User: An arginine, paired with a second in the same loop, stands out in this site on the PH domain of mouse FYVE, RhoGEF and PH domain-containing protein 2. The binder is an antibody Fv.

Target: TLLREGPVLKISFRRSDPMERYLVLFNNMLLYCVPRVLQVGAQFQVRTRIDVAGMKVRELTDAEFPHSFLVSGKQRTLELQARSRDEMVSWMQACQAAID

Starting design: VH: QVQLQESGPGLVKPSETLSLTCSVSGAHIFLFFAIWIRQPAGKGLEWIGRFHVFRRPKYNPSLRSRVTMSVDTSKNQFSLKLTSVTAADTAVYYCARAFSIDDTTSVIAYWGQGTLVTVSS VL: DIQMTQSPATLSASVGDRVSITCRASQSISDYLAWYQQKPGKAPKLLIYKASNLLSGVPSRFSGSGSGSEFTLTISSLQPDDFAIYYCQQDYDYPLTFGQGTKVEIK

In silico complex, binder last:
């Protein structure tokens, strides 16, 4: 069941560049997607699937950038940034609801 | 699909401020570094700077004292101001955006068509 | 600032020729190097990123090689559409800097 989808930023390890990403949250998994470069057709492709089982989410209040949150799972840990606090809270609530 | 278009006056008097705006369609400006690059006639490309609403701006040190970039997220536009212009600032000005290819690499893949700004009395 | 120096400045060639353009950085930039093509009156067009990766939609006759401080763009069989100015650009450190350009023109 699709619960939420939309764009977020991934913080680059190198120079902390904002990196466009797209998340698709289902009740059992989170898809972490990257945009395709100068492509016709499908706009995003799946990079990582994170099982909701064992997944954790938390706000990064000491982060260099505002509206940052962490999504940790068996497959990967993601440091993400939303466009606003409301968006961050909405993502975190959706993730927590799927976990519960 | 992503398009960028520069706008602003094509003629600016010496000592005044050059102001340009880039309108972006097809992507939210939050998602990328906004970039300005210029090219004097018959010459090479000069990176002016890059900006993001939640990052400190980076400007070319050669222009830093005279450059300000800003963004208007409600209009999905970003802007360049260059103060105290001289004839040396005559160039085609391009707006552009970065595109992240992987976790370590960004490229300047999307460019506007460019706008000529002439500094003359 | 990292200086990027291209050679040659002008390259005269015929359709079908194999041509190469060299770009040299004033310090190691690993493989953070891009190549652009620019035609008169147009914005630069990205061809190659990270030294050797061909952007989707760019003809396979274009290739890039090198790492560290010396890089090469090669066109294996020059076509009429390839007469343009080519720029390298380093993405290793700010300020981002471009080579001075190489004009490839008809002989």
């Amino acid at each position: 069941t699709l619960l939420r989808e939309g764009p977020v930023l991934k913080i680059s390890f190198r120079r902390s560049d904002p990196m466009e990403r797209y998340l698709v949250l289902f009740n059992n998994m989170l898809l972490y997607c990257v945009p395709r470069v100068l492509q016709v057709g499908a706009q995003f492709q799946v990079r990582t699937r994170i099982d909701v089982a064992g997944m954790k989410v938390r706000e990064l209040t000491d982060a260099e950038f505002p509206h940052s949150f962490l999504v940790s799972g068996k497959q990967r840990t993601l440091e993400l940034q939303a466009r606003s606090r409301d968006e961050m809270v909405s993502w975190m609530q959706a993730c927590q609801a799927a976990i519960d | 699909q992503v398009q960028l278009q520069e706008s602003g006056p094509g003629l600016v008097k010496p000592s005044e401020t050059l102001s340009l705006t880039c309108s972006v369609s097809g992507a939210h400006i939050f998602l990328f570094f906004a970039i300005w690059i210029r090219q004097p006639a018959g010459k090479g490309l000069e990176w002016i700077g890059r900006f993001h609403v939640f990052r400190r701006p980076k400007y070319n040190p050669s222009l830093r004292s005279r450059v300000t970039m800003s963004v208007d997220t409600s209009k999905n536009q970003f802007s360049l101001k260059l103060t105290s212009v001289t004839a040396a600032d005559t160039a085609v000005y391009y707006c552009a955006r970065a595109f992240s290819i992987d976790d370590t690499t960004s490229v300047i893949a999307y460019w506007g068509q460019g706008t000529l700004v002439t500094v003359s009395s | 600032d990292i200086q990027m120096t291209q050679s040659p400045a002008t390259l005269s060639a015929s359709v079908g020729d194999r041509v190469s353009i060299t770009c040299r950085a004033s310090q190691s930039i690993s493989d953070y190097l891009a190549w652009y093509q620019q035609k008169p009156g147009k914005a630069p067009k990205l061809l190659i990123y990270k030294a050797s990766n061909l952007l989707s939609g760019v003809p396979s006759r274009f290739s890039g090689s090198g790492s560290g401080s010396e890089f090469t763009l090669t066109i294996s069989s020059l076509q009429p559409d390839d007469f343009a100015i080519y720029y390298c650009q380093q993405d290793y450190d700010y300020p981002l800097t471009f080579g001075q350009g190489t004009k490839v023109e008809i002989k």

How do they meet?

Expert: That arginine, target Arg14, faces the light chain together with Arg15, while the heavy chain covers most of the remaining site. All structures and outcomes here are predictions, with no experiment behind them. Numbering is sequential along each chain. Binder residues are marked heavy or light; the others are the target's.

User: What does heavy D103L+A109S do in CDR-H3?

Expert: It scores below the starting design. Heavy Asp103 forms salt bridges with Arg21 and Arg76 and a backbone hydrogen bond with Ser12, whereas leucine only rests against Met19. Heavy Ser109 loses alanine's faint touch on Leu38. Neither replacement can be blamed alone.

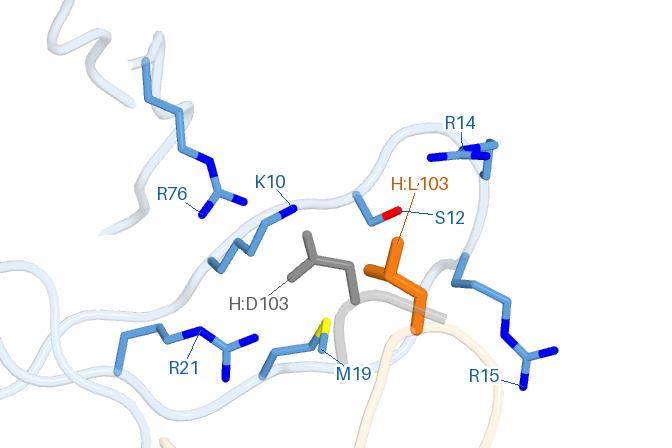
Heavy D103L near target Ser12, Met19, Arg21 and Arg76, with the old side chain gray, the new one orange and the target blue. Only one of the repeated predictions is pictured each time, with dashes for its possible hydrogen bonds; a bond that most other predictions lack is treated as absent in the text.

User: And light L55D, in CDR-L2?

Expert: This is predicted to diminish binding. Leucine lies against Val37 and Leu38, which aspartate hardly reaches, and heavy Tyr110 also loses Leu38. A charged group probably suits this hydrophobic patch poorly.

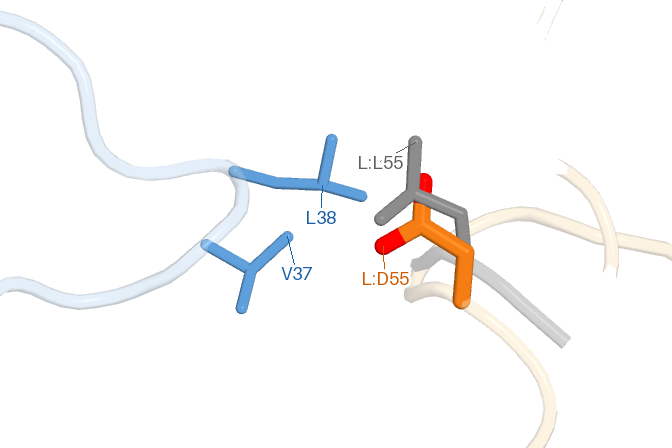
Light L55D beside target Val37 and Leu38.

User: What about heavy S100N, in CDR-H3?

Expert: It outperforms the start in silico and becomes the working design. Asparagine keeps serine's contact with Met19 but drops its hydrogen bond to Arg21, so the contacts do not explain the gain.

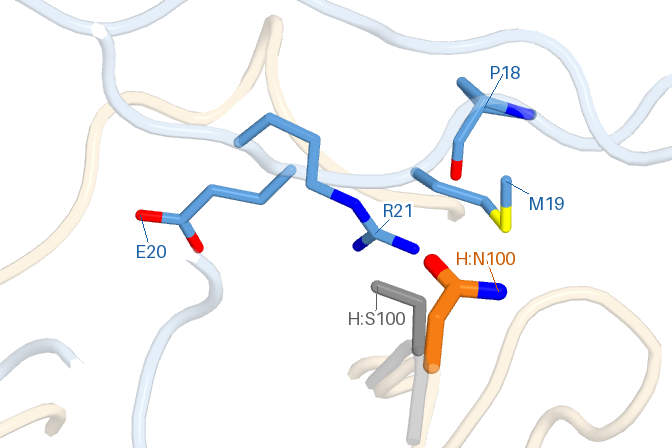
Heavy S100N with target Pro18, Met19, Glu20 and Arg21.

User: How does heavy F30W fare in CDR-H1?

Expert: It is predicted to boost binding and is kept. Phenylalanine covers Leu9, Ala82 and Arg83; tryptophan adds Pro7 and Val8. The larger ring likely buries more of this nonpolar strand.

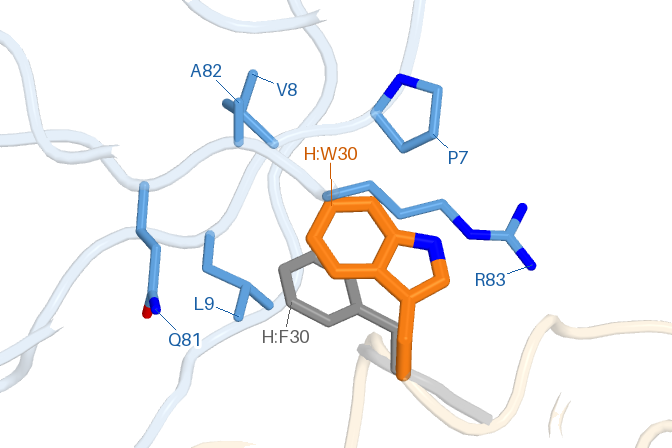
Heavy F30W with target Pro7, Val8, Leu9, Ala82 and Arg83.

User: Heavy W30Y + light Y32E, one in each chain's CDR1?

Expert: That variant scores far below the working design. Beforehand, heavy Trp30 spans the patch around Leu9 and light Tyr32 leans on Arg14. The variant cannot be placed reliably on the target, so no new contacts are available to explain the drop.

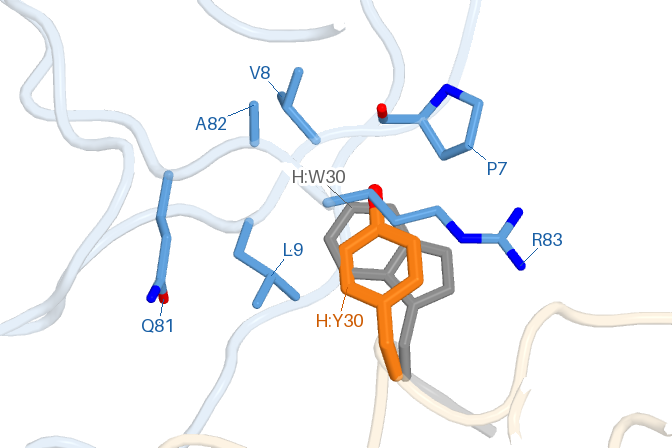
Heavy W30Y shown with target Pro7, Val8, Leu9, Ala82 and Arg83.

User: What happens with heavy H52N+T104E, in CDR-H2 and CDR-H3?

Expert: The pair is predicted to impair binding severely. Heavy Asn52 touches Pro18 as histidine does. Heavy Glu104 trades threonine's backbone hydrogen bond with Arg14 for contact with Phe13, and light Asp91 loses its backbone bond to Arg15. A disturbed hold on the arginine loop may contribute, though neither replacement is isolated.

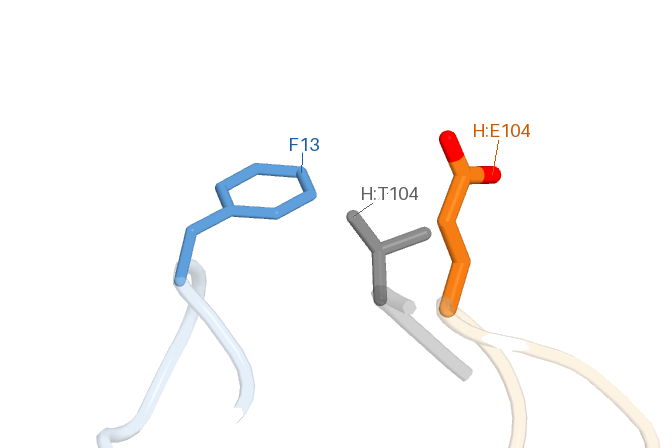
Heavy T104E next to target Phe13.

User: And heavy Y110R, at the end of CDR-H3?

Expert: It underperforms by a wide margin in silico. Tyrosine sits against Val37 and Leu38 and hydrogen-bonds to the Leu38 backbone; arginine only bonds to the Gln39 backbone. Again, this patch seems to prefer nonpolar cover to a charge.

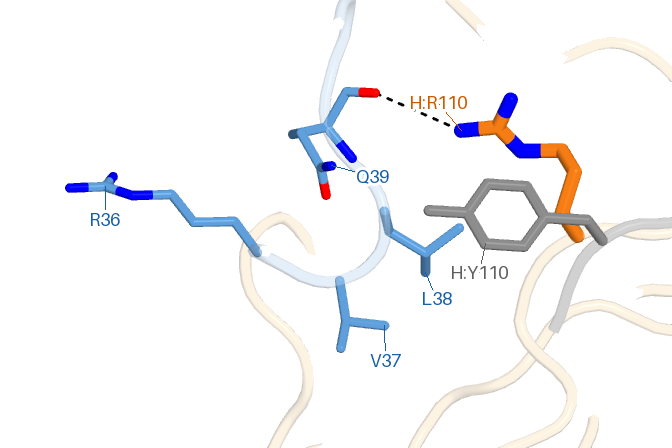
Heavy Y110R alongside target Val37, Leu38 and Gln39.

User: What of heavy T104G + light D91E, in the two CDR3 loops?

Expert: Together they are predicted to diminish binding. Glycine loses threonine's backbone bond to Arg14. Light Glu91 retains aspartate's salt bridges with Arg14 and Arg15, but loses the backbone bond to Arg15 and approaches the negative Asp17. Either a looser loop or repulsion could be responsible.

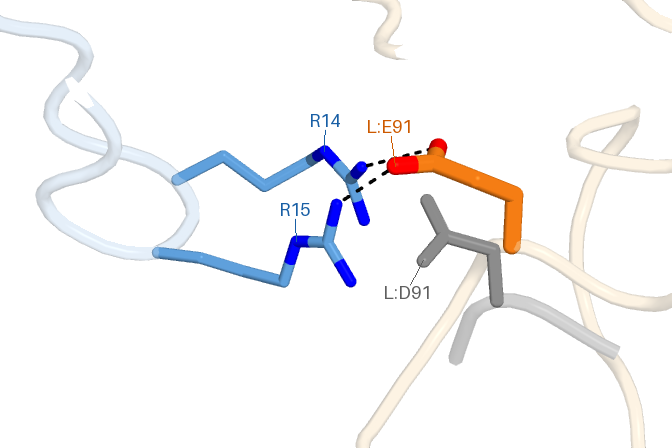
Light D91E with target Arg14 and Arg15.

User: How about heavy W30Y+F54Q, in CDR-H1 and CDR-H2?

Expert: This scores far below the working design. Of tryptophan's partners, tyrosine keeps only Leu9 and Arg83. Heavy Phe54 nestles against Pro66, His67, Gln81 and Arg83, while glutamine instead hydrogen-bonds to Gln81 and the backbone of Ala82 and Arg83. Those bonds apparently cannot repay the combined loss of aromatic packing.

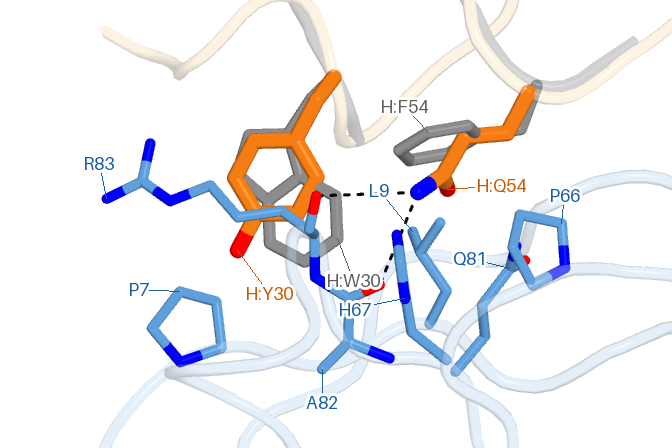
Heavy W30Y+F54Q amid target Leu9, Pro66, His67, Gln81 and Arg83.

User: Light D91S, in CDR-L3?

Expert: Serine is predicted to impair binding. It merely grazes Arg15, giving up aspartate's salt bridges and backbone bonds with Arg14 and Arg15. Taken with the glutamate variant, this suggests that a short acid fits best here.

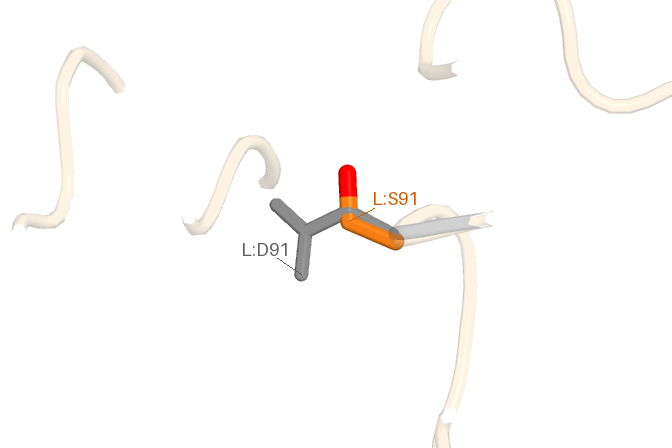
Light D91S, with the old binder overlaid on the new pose and no target residue near enough to draw.

User: What does heavy H28E+F33Y do in CDR-H1?

Expert: It is predicted to improve binding, and both replacements carry forward. Heavy Glu28 makes a salt bridge with Arg83, which histidine only brushes. Heavy Tyr33 meets Asp17 and Pro18 just as phenylalanine does. The new charge pair is a plausible cause, but its share is unknown.

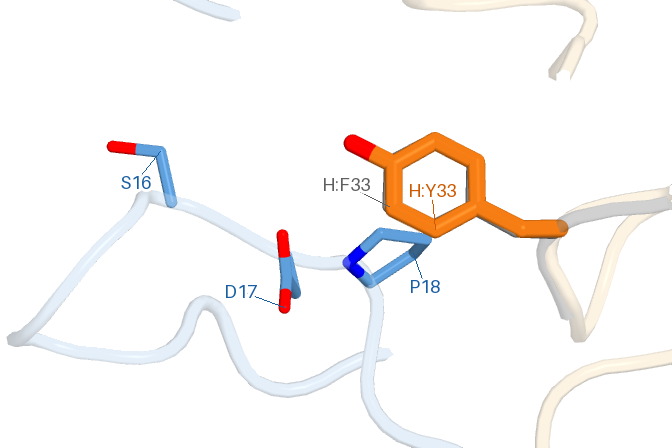
Heavy F33Y near target Ser16, Asp17 and Pro18.

User: And heavy N100P+T104D, both in CDR-H3?

Expert: This variant scores above the working design and takes its place. Proline extends asparagine's contact with Met19 to Glu20 and Pro35. Threonine by now only skims Arg14, whereas heavy Asp104 pairs with Lys10, touches Ser12 and Phe13, and hydrogen-bonds to the backbone of Phe13 and Arg14. Proline may stiffen the loop while the short acid anchors it, though their effects cannot be separated.

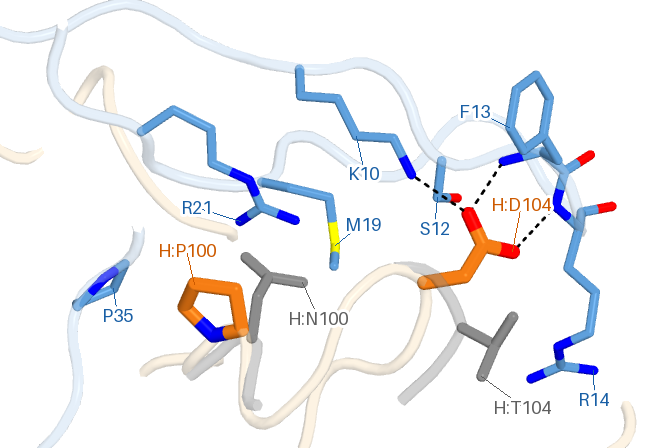
Heavy N100P+T104D with target Lys10, Ser12, Phe13, Arg14, Met19 and Pro35.

User: How does heavy F99L fare in the same loop?

Expert: It is predicted to diminish binding sharply. Phenylalanine spans Pro35 and Val37, but leucine reaches only Val37, and heavy Trp30 and heavy Leu31 lose Val8 and Leu9 respectively. The ring's size and shape seem to matter beyond its hydrophobicity.

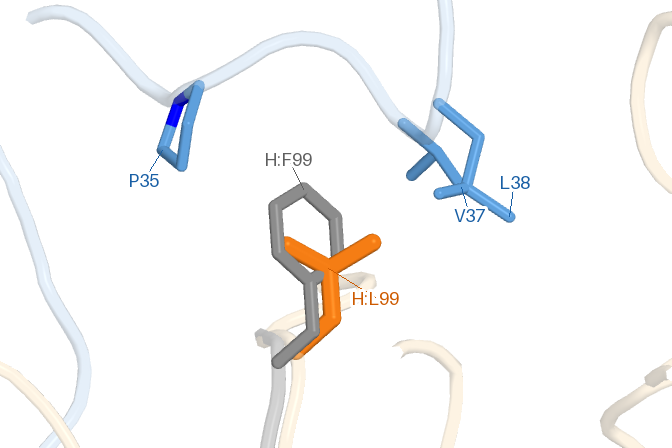
Heavy F99L beside target Pro35, Val37 and Leu38.

User: What about heavy F54V+D103L, in CDR-H2 and CDR-H3?

Expert: In silico, it greatly underperforms the working design. Valine makes only glancing contacts where phenylalanine presses on Pro66, His67 and Gln81. Leucine keeps aspartate's backbone bond to Arg21, but loses the one to Lys10 and the salt bridges with Arg21, Arg47 and Arg76. Either replacement could account for the drop.

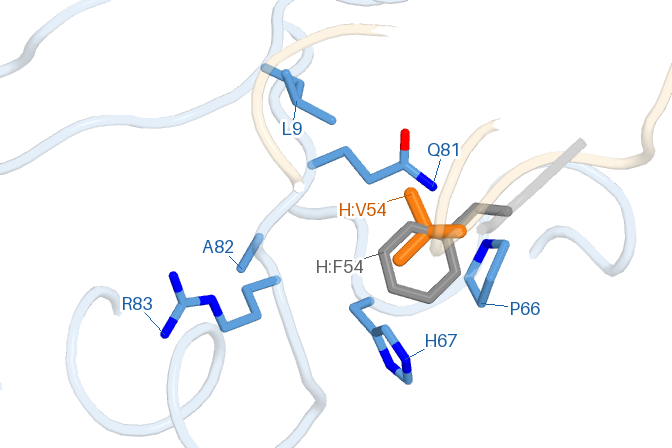
Heavy F54V among target Leu9, Pro66, His67, Gln81 and Arg83.

User: And heavy D103G, in CDR-H3?

Expert: It scores about level with the working design, which stays unchanged. Glycine loses the same salt bridges yet keeps the backbone bonds to both Lys10 and Arg21. Backbone placement may therefore matter more here than charge.

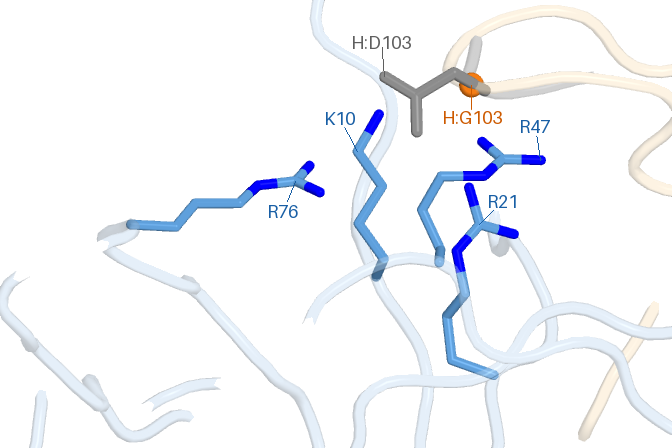
Heavy D103G with target Lys10, Arg21, Arg47 and Arg76.

User: Which design is best overall?

Expert: The one with heavy H28E+F30W+F33Y+S100P+T104D and the original light chain. It scores far above the start, and its interface is modelled with confidence.

Final design: VH: QVQLQESGPGLVKPSETLSLTCSVSGAEIWLFYAIWIRQPAGKGLEWIGRFHVFRRPKYNPSLRSRVTMSVDTSKNQFSLKLTSVTAADTAVYYCARAFPIDDDTSVIAYWGQGTLVTVSS VL: DIQMTQSPATLSASVGDRVSITCRASQSISDYLAWYQQKPGKAPKLLIYKASNLLSGVPSRFSGSGSGSEFTLTISSLQPDDFAIYYCQQDYDYPLTFGQGTKVEIK

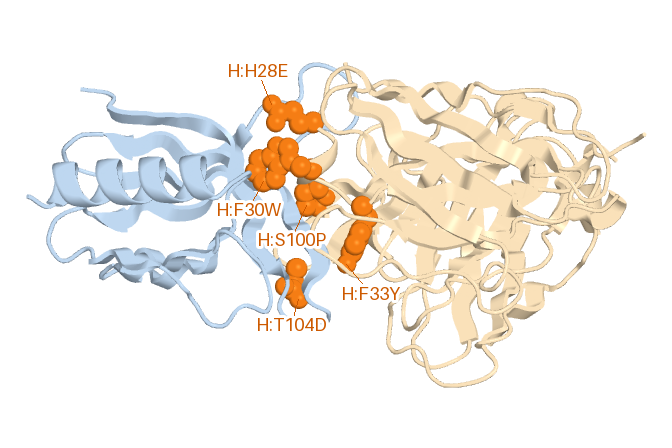
The final complex, with the target pale blue, the binder pale orange and side chains that differ from the start as orange spheres.

User: What does this target want from a binder?

Expert: The predictions favor aromatic rings on its nonpolar patches: heavy Trp30 over Pro7 to Leu9, heavy Phe99 across Pro35 and Val37, and probably heavy Phe54 against Pro66 and His67. Near Leu38, they prefer heavy Tyr110 and light Leu55.

They also favor well-placed acids facing its basic residues. Light Asp91 at Arg14 and Arg15 is the clearest case. Heavy Glu28 at Arg83 and heavy Asp104 at Lys10 have support only from paired replacements, as does heavy Pro100 against Met19. Not every salt bridge counts, since heavy position 103 tolerates glycine with its backbone bonds intact.

They argue against shrinking those aromatic side chains, placing charges beside Val37 and Leu38, and removing the acid that faces the paired arginines.